# Tuning a nanobody against a bacterial DUF2283 protein

The target was a bacterial DUF2283 domain-containing protein, possibly a single domain of it: MKVKYDKEQDIVYVSFSDEPVYESDEEKPGMILDYSASGRIVGIEMLKASEQLENPSKVEYEIA

The starting nanobody, numbered sequentially along its chain, was: QWQLVESGGGLVQAGGSLRLSCTASGFTFSNYGMGWYRQTAGNEREWVAFIYRKGLIVYADSVKGRFTISRDNAKNTVYLQMNSLKPEDTAVYYCATGRSIARGFDSWGQGTPVTVSS

The predicted pose of the binder on its target:
Amino acid sequence: MKVKYDKEQDIVYVSFSDEPVYESDEEKPGMILDYSASGRIVGIEMLKASEQLENPSKVEYEIA
Amino acid sequence: QWQLVESGGGLVQAGGSLRLSCTASGFTFSNYGMGWYRQTAGNEREWVAFIYRKGLIVYADSVKGRFTISRDNAKNTVYLQMNSLKPEDTAVYYCATGRSIARGFDSWGQGTPVTVSS
Repeated sequence: MKVKYDKEQDIVYVSFSDEPVYESDEEKPGMILDYSASGRIVGIEMLKASEQLENPSKVEYEIA
Repeated sequence: QWQLVESGGGLVQAGGSLRLSCTASGFTFSNYGMGWYRQTAGNEREWVAFIYRKGLIVYADSVKGRFTISRDNAKNTVYLQMNSLKPEDTAVYYCATGRSIARGFDSWGQGTPVTVSS
């Protein structure tokens, strides 16, 4: 799983797979889900990330 | 072999309209998203509008309501209709193809300059 913050465009991207994006849907304004041809989610695109997140430059990862 | 050719740029007065076109070849156009980007002097390219292969459209806030992206898969062409132009819209406009905004782009055009005079 890869997480990228593009500060210039203010986009947070979470990639779950390197499979090509086949179809995308904007589930809520600024929240785009990317799907493979098999229907699996391959990524999440968050537009205007600094308006939606307290700190788009910080990621905390926890295994419970 | 992937080729993108922009046209329709030029000089226009503020409040005017301009329509950009981008014709693609060398790939299966209907399998890709298409986007418009612009670059002003001394700045990085910024995303303007993107249309995904299945028709999802997103715009940068600075152009929402004024610009319209569309595509014609039969002509391998994407368009940007720019209305109510402002001097701050002055830039070189680039067409790009890719699977999504966030994954980057497989090819870019040469760019078409747009100048909006006050």

All structures and binding outcomes here came from a prediction model, and none was measured.

## 1. R99V/A102Y

The R99V/A102Y mutant was predicted to underperform the starting design, which remained the template. In the binder's CDR3 loop, R99 had rested against target V21, while A102 had packed against target Y13 and E45 and made backbone hydrogen bonds to K4 and E45. The mutant could not be placed reliably on the target. Tyrosine may have been too large for the alanine's spot, but neither change was tested alone.

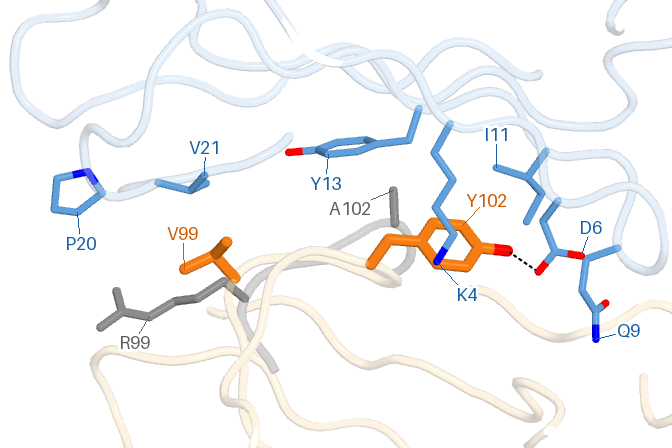
R99V/A102Y near target K4, Y13, P20 and V21, with old side chains in gray, new ones in orange and target residues in blue. Each close-up shows one of several predicted models, with close polar atoms joined by dashes; the description keeps to bonds found in a majority of the models.

## 2. R99W

Relative to the template, R99W greatly strengthened the predicted association. Arginine had touched only target V21, whereas tryptophan covered both P20 and V21. A broad aromatic ring probably suited this nonpolar patch better than a flexible, charged side chain did. Among other shifts, binder R103 gained a hydrogen bond to the backbone of target D18, and binder R53 lost one to the backbone of target Y22. This mutant became the template.

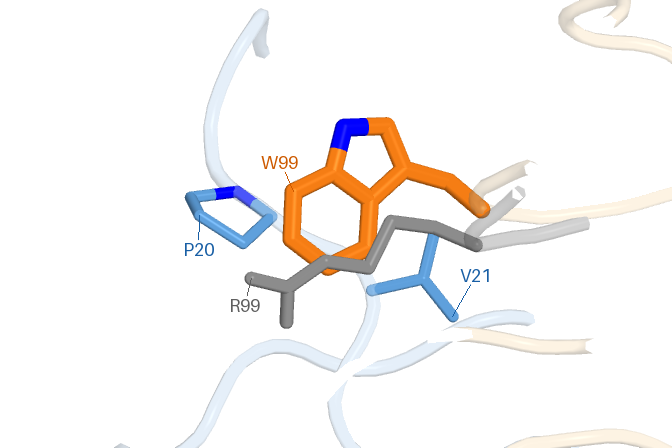
R99W beside target P20 and V21.

## 3. K54R/S100N

K54R/S100N was predicted to leave the nanobody better able to bind. In CDR2, R54 kept the lysine's hydrogen bond to target Y22 and its packing against Y22 and E23. In CDR3, serine had only grazed target D34 and E45, but asparagine packed against both and hydrogen-bonded to Y13 and D34. The amide's longer reach offers a plausible explanation, although the two changes were not separated. Both were carried forward.

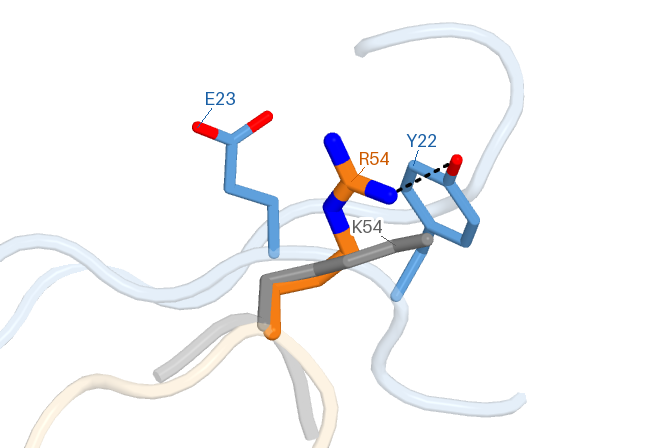
K54R beside target Y22 and E23.

## 4. N31D

For N31D, the model expected binding to hold. This CDR1 asparagine had no lasting contact with the target, and aspartate merely brushed target V21. The new charge probably sat too far toward the rim to matter, and the template kept N31.

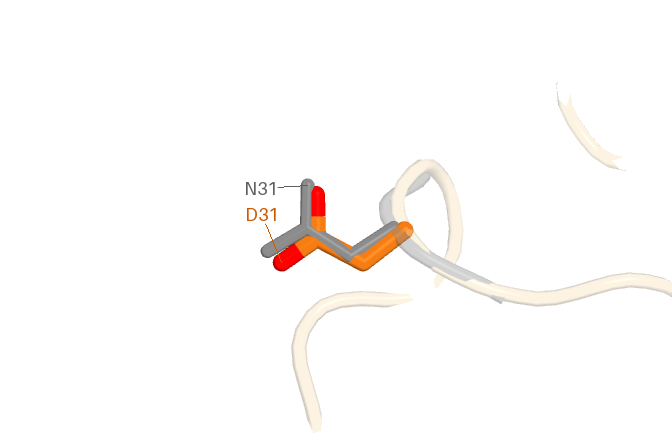
N31D, with no target residue close enough to be drawn.

## 5. V58W/N100E

The V58W/N100E mutant fell far short of the template in predicted binding and was dropped. Glutamate at binder position 100 kept the hydrogen bond to target Y13 but lost the one to D34, and it placed a negative charge beside the acidic D34 and E45. In CDR2, valine had lightly touched target E26, I32 and L47, while tryptophan only skimmed L47. Charge repulsion seems the likelier cause, though the tryptophan may have contributed.

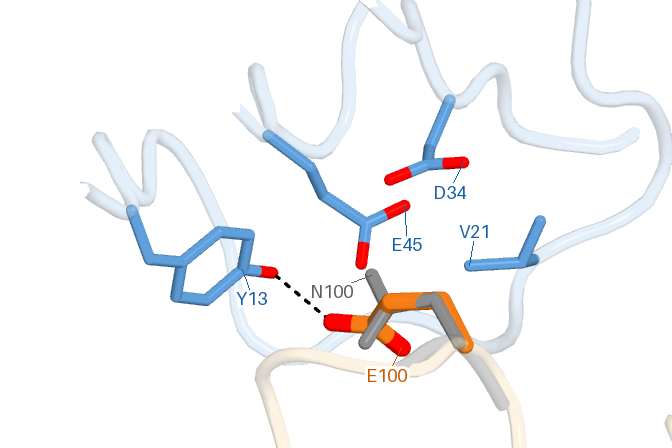
N100E among target Y13, V21, D34 and E45.

## 6. R53F

Compared with the template, R53F weakened the modelled association. Both arginine and phenylalanine at this CDR2 position lay against target Y22, and the binder even picked up contacts elsewhere, with target Q9 and I32. The contacts did not explain the decline. R53 stayed.

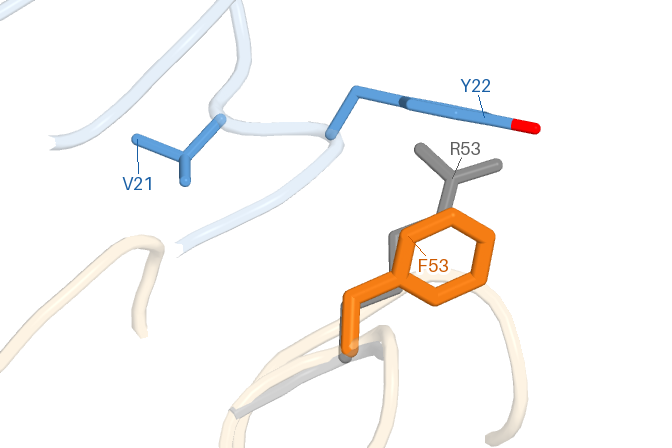
R53F beside target V21 and Y22.

## 7. L56H

L56H was expected to leave the nanobody less able to bind. The CDR2 leucine had stretched along target strand residues S24, D25 and E26. Histidine hydrogen-bonded to target E26 and touched L47, but gave up S24 and D25. The whole binder shifted, pulling its Y52 off target S24 and its R53 off target Y22. The new polar bond apparently could not make up for a poorer fit along the strand, and the template kept leucine.

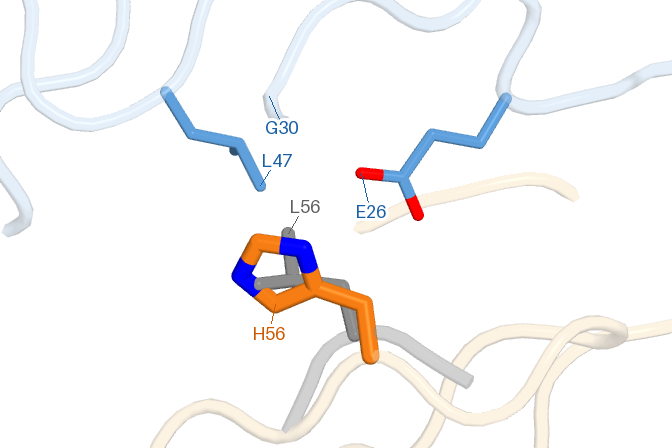
L56H near target E26, G30 and L47, with the old binder laid onto the new pose.

## 8. F105M

With F105M, the model expected binding to rise. Neither side chain at this CDR3 position made steady contact with the target, and the only gain was elsewhere, where binder Y52 now packed against target E45. Methionine may have let the loop settle differently, but the contacts gave no direct explanation. The change joined the template.

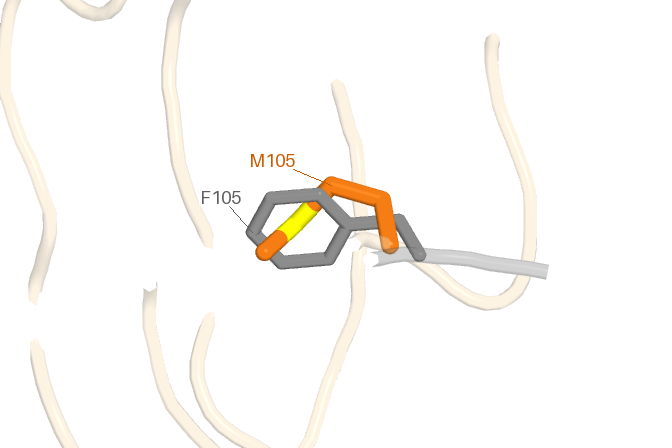
F105M, with no target residue near enough to appear.

## 9. R53A

The R53A mutant's predicted binding paralleled the template's. Trimming the binder's arginine to alanine left only a glancing touch on target Y22, which suggests that this packing contributed little. It also implies that phenylalanine had fared worse because of something it added, since losing the arginine was tolerated. The template was unchanged.

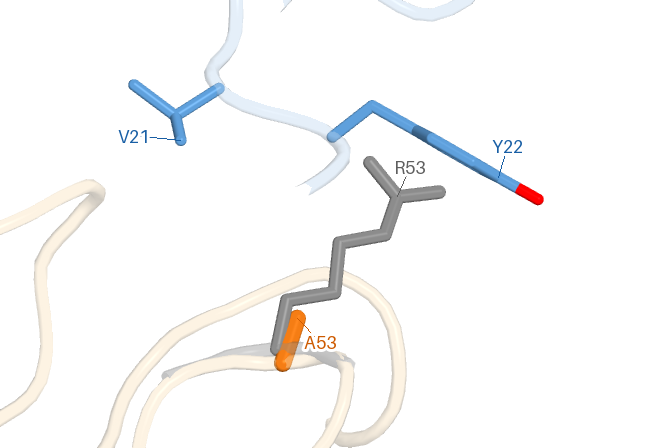
R53A beside target V21 and Y22.

## 10. A102M

Against the template, A102M sharply weakened the computed association. Methionine touched more of the target, reaching K4, D6 and I11 as well as Y13 and E45, but the backbone hydrogen bonds to K4 and E45 disappeared. Binder L56 also lost its packing against target E26 and I32. The larger side chain probably held the loop's backbone away from its partners. A102 was retained.

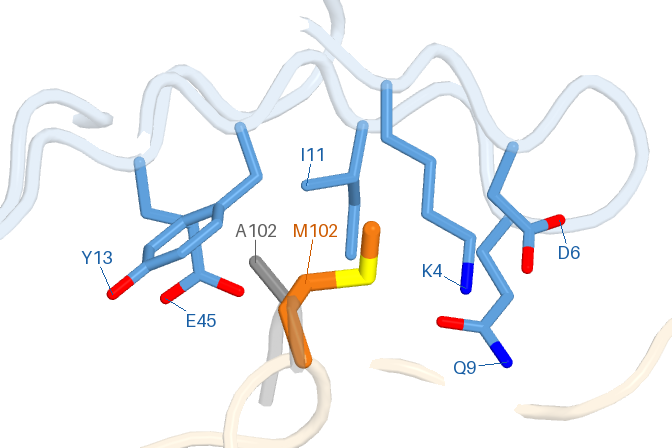
A102M among target K4, D6, I11, Y13 and E45.

## 11. Y52V/R54N

Y52V/R54N was predicted to leave the nanobody far less able to bind. Binder Y52 had packed against target S24, I32 and E45 and hydrogen-bonded to E45, whereas valine reached only S24. Binder N54 let go of target Y22, still touched E23 and bonded to the backbone of S24. CDR3 also lost hydrogen bonds, including the one from its I101 backbone to target E45. Shortening both CDR2 side chains probably loosened the wider interface, though their separate effects were unknown. Neither was kept.

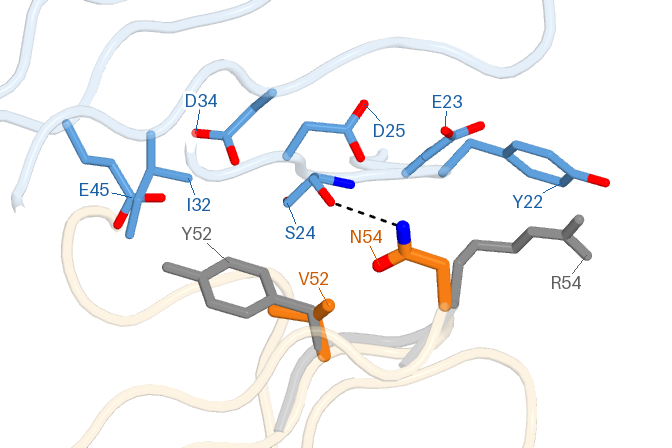
Y52V/R54N near target Y22, E23, S24, I32 and E45.

## 12. I101P/M105L

For I101P/M105L, the model expected binding to fall steeply. Binder I101 had packed against target I11 and bonded to E45 through its backbone. Proline lost both contacts and made a backbone bond to target Q9 instead, while neighboring binder A102 also lost its bond to target E45. Proline has no backbone NH to donate, which could explain the damage. Binder position 105 remained out of steady contact, but it had mattered before, so leucine could not be cleared. Both changes were discarded.

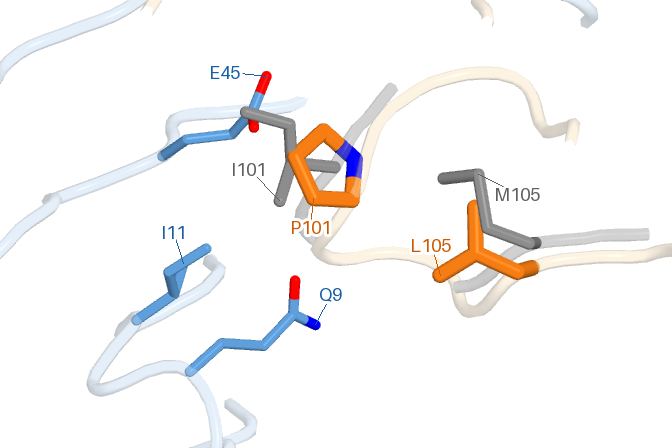
I101P/M105L with target Q9, I11 and E45.

## 13. R53L

The R53L mutant trailed the template in predicted binding and was set aside. Leucine sat against target Y22 just as arginine had, so the contacts again offered no clear cause. Taken with phenylalanine and alanine, the result suggested that this position tolerated a small side chain better than a bulky hydrophobic one.

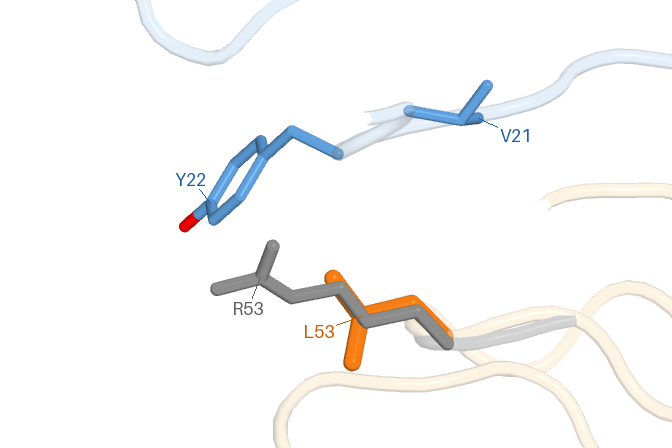
R53L beside target V21 and Y22.

## 14. A102R

Relative to the template, A102R greatly weakened the predicted association. Arginine formed a salt bridge with target D6 and a hydrogen bond to Q9, and it still packed against Y13. Like methionine, however, it forfeited the backbone bonds to target K4 and E45. Even a well-matched charge seemed a poor trade for the close approach that alanine allowed, and A102 stayed.

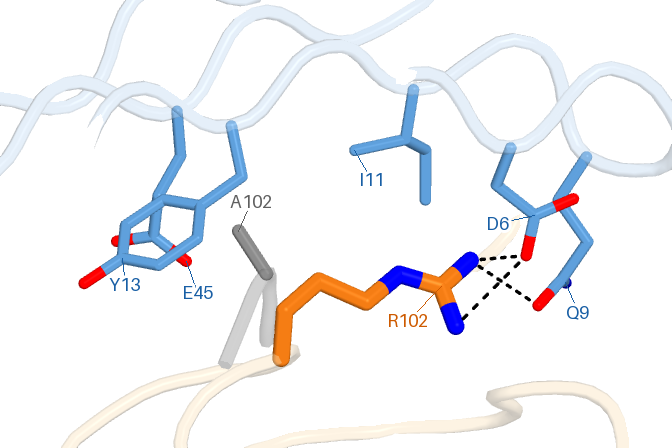
A102R among target D6, Q9, I11, Y13 and E45.

## 15. N31K

N31K was expected to make the nanobody less able to bind. Asparagine had only grazed target V21, while lysine reached the backbone of target Y22 with a hydrogen bond. The binder shifted, and its R53 and R54 formed salt bridges with target D25, but its Y52 left target S24 and its E44 left target E8. The new arrangement presumably fit less well overall, and the change was not adopted.

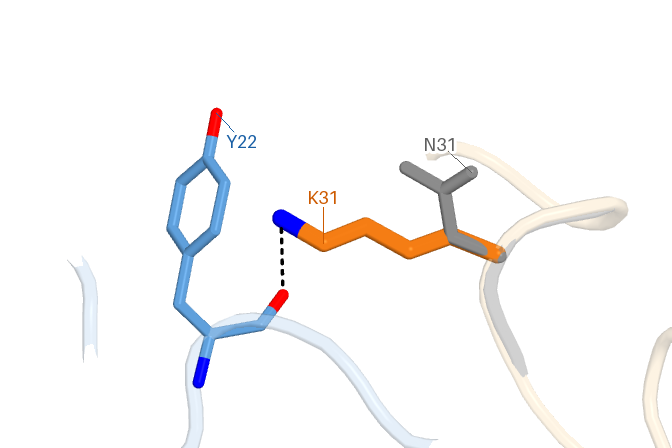
N31K beside target Y22, with the old binder laid onto the new pose.

## 16. N100Y/I101Y

With N100Y/I101Y, the model expected a large drop in binding. Binder N100 had hydrogen-bonded to target Y13 and D34, and binder I101 had engaged target I11 and E45. No trustworthy placement emerged for the mutant, so its contacts could not be read. Two adjacent tyrosines may have overcrowded this closely fitted stretch of CDR3. The template stood.

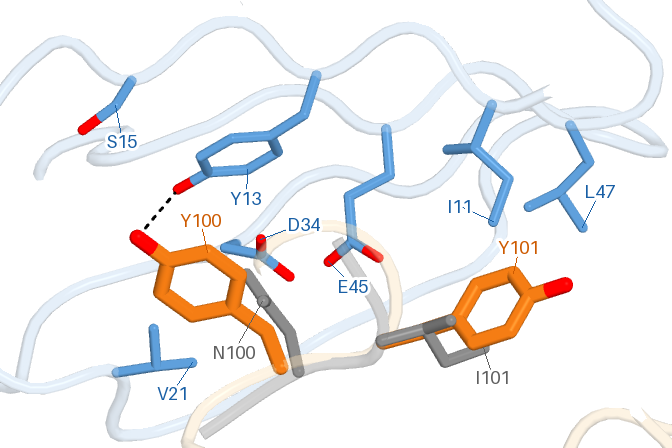
N100Y/I101Y near target I11, Y13, V21, D34 and E45.

## What this target wants from a binder

The best design carried K54R/R99W/S100N/F105M. It was predicted to bind far better than the start, with a confidently modelled interface.

Its sequence was: QWQLVESGGGLVQAGGSLRLSCTASGFTFSNYGMGWYRQTAGNEREWVAFIYRRGLIVYADSVKGRFTISRDNAKNTVYLQMNSLKPEDTAVYYCATGWNIARGMDSWGQGTPVTVSS

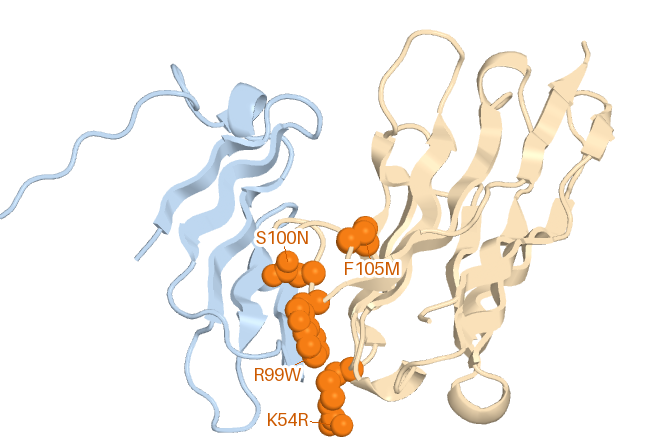
The final complex, with the target in pale blue, the binder in pale orange and the side chains that differ from the start as orange spheres.

The predictions favored a CDR3 that lay close against the target. That meant a broad aromatic at binder position 99 over target P20 and V21, and a neutral amide at 100 to bond with target Y13 and D34. Binder I101 and a small A102 kept their backbones within reach of target E45, with A102 also bonding to target K4. Methionine was preferred to phenylalanine at binder position 105, for no evident reason.

In CDR2, the predictions favored tyrosine at 52 reaching target I32 and E45, a long basic residue at 54 against target Y22 and E23, and leucine at 56 along target S24 to E26. The evidence for positions 52, 54, 100 and 101 came only from paired changes and was less certain.

The model disfavored larger side chains at binder position 102, bulky hydrophobic ones at 53, and the histidine at 56 and lysine at 31 that shifted the pose. Paired changes also argued against an acid at 100, proline at 101 or tyrosines at both. Above all, the predictions favored preserving the CDR3 backbone hydrogen bonds, even over a new salt bridge or wider packing.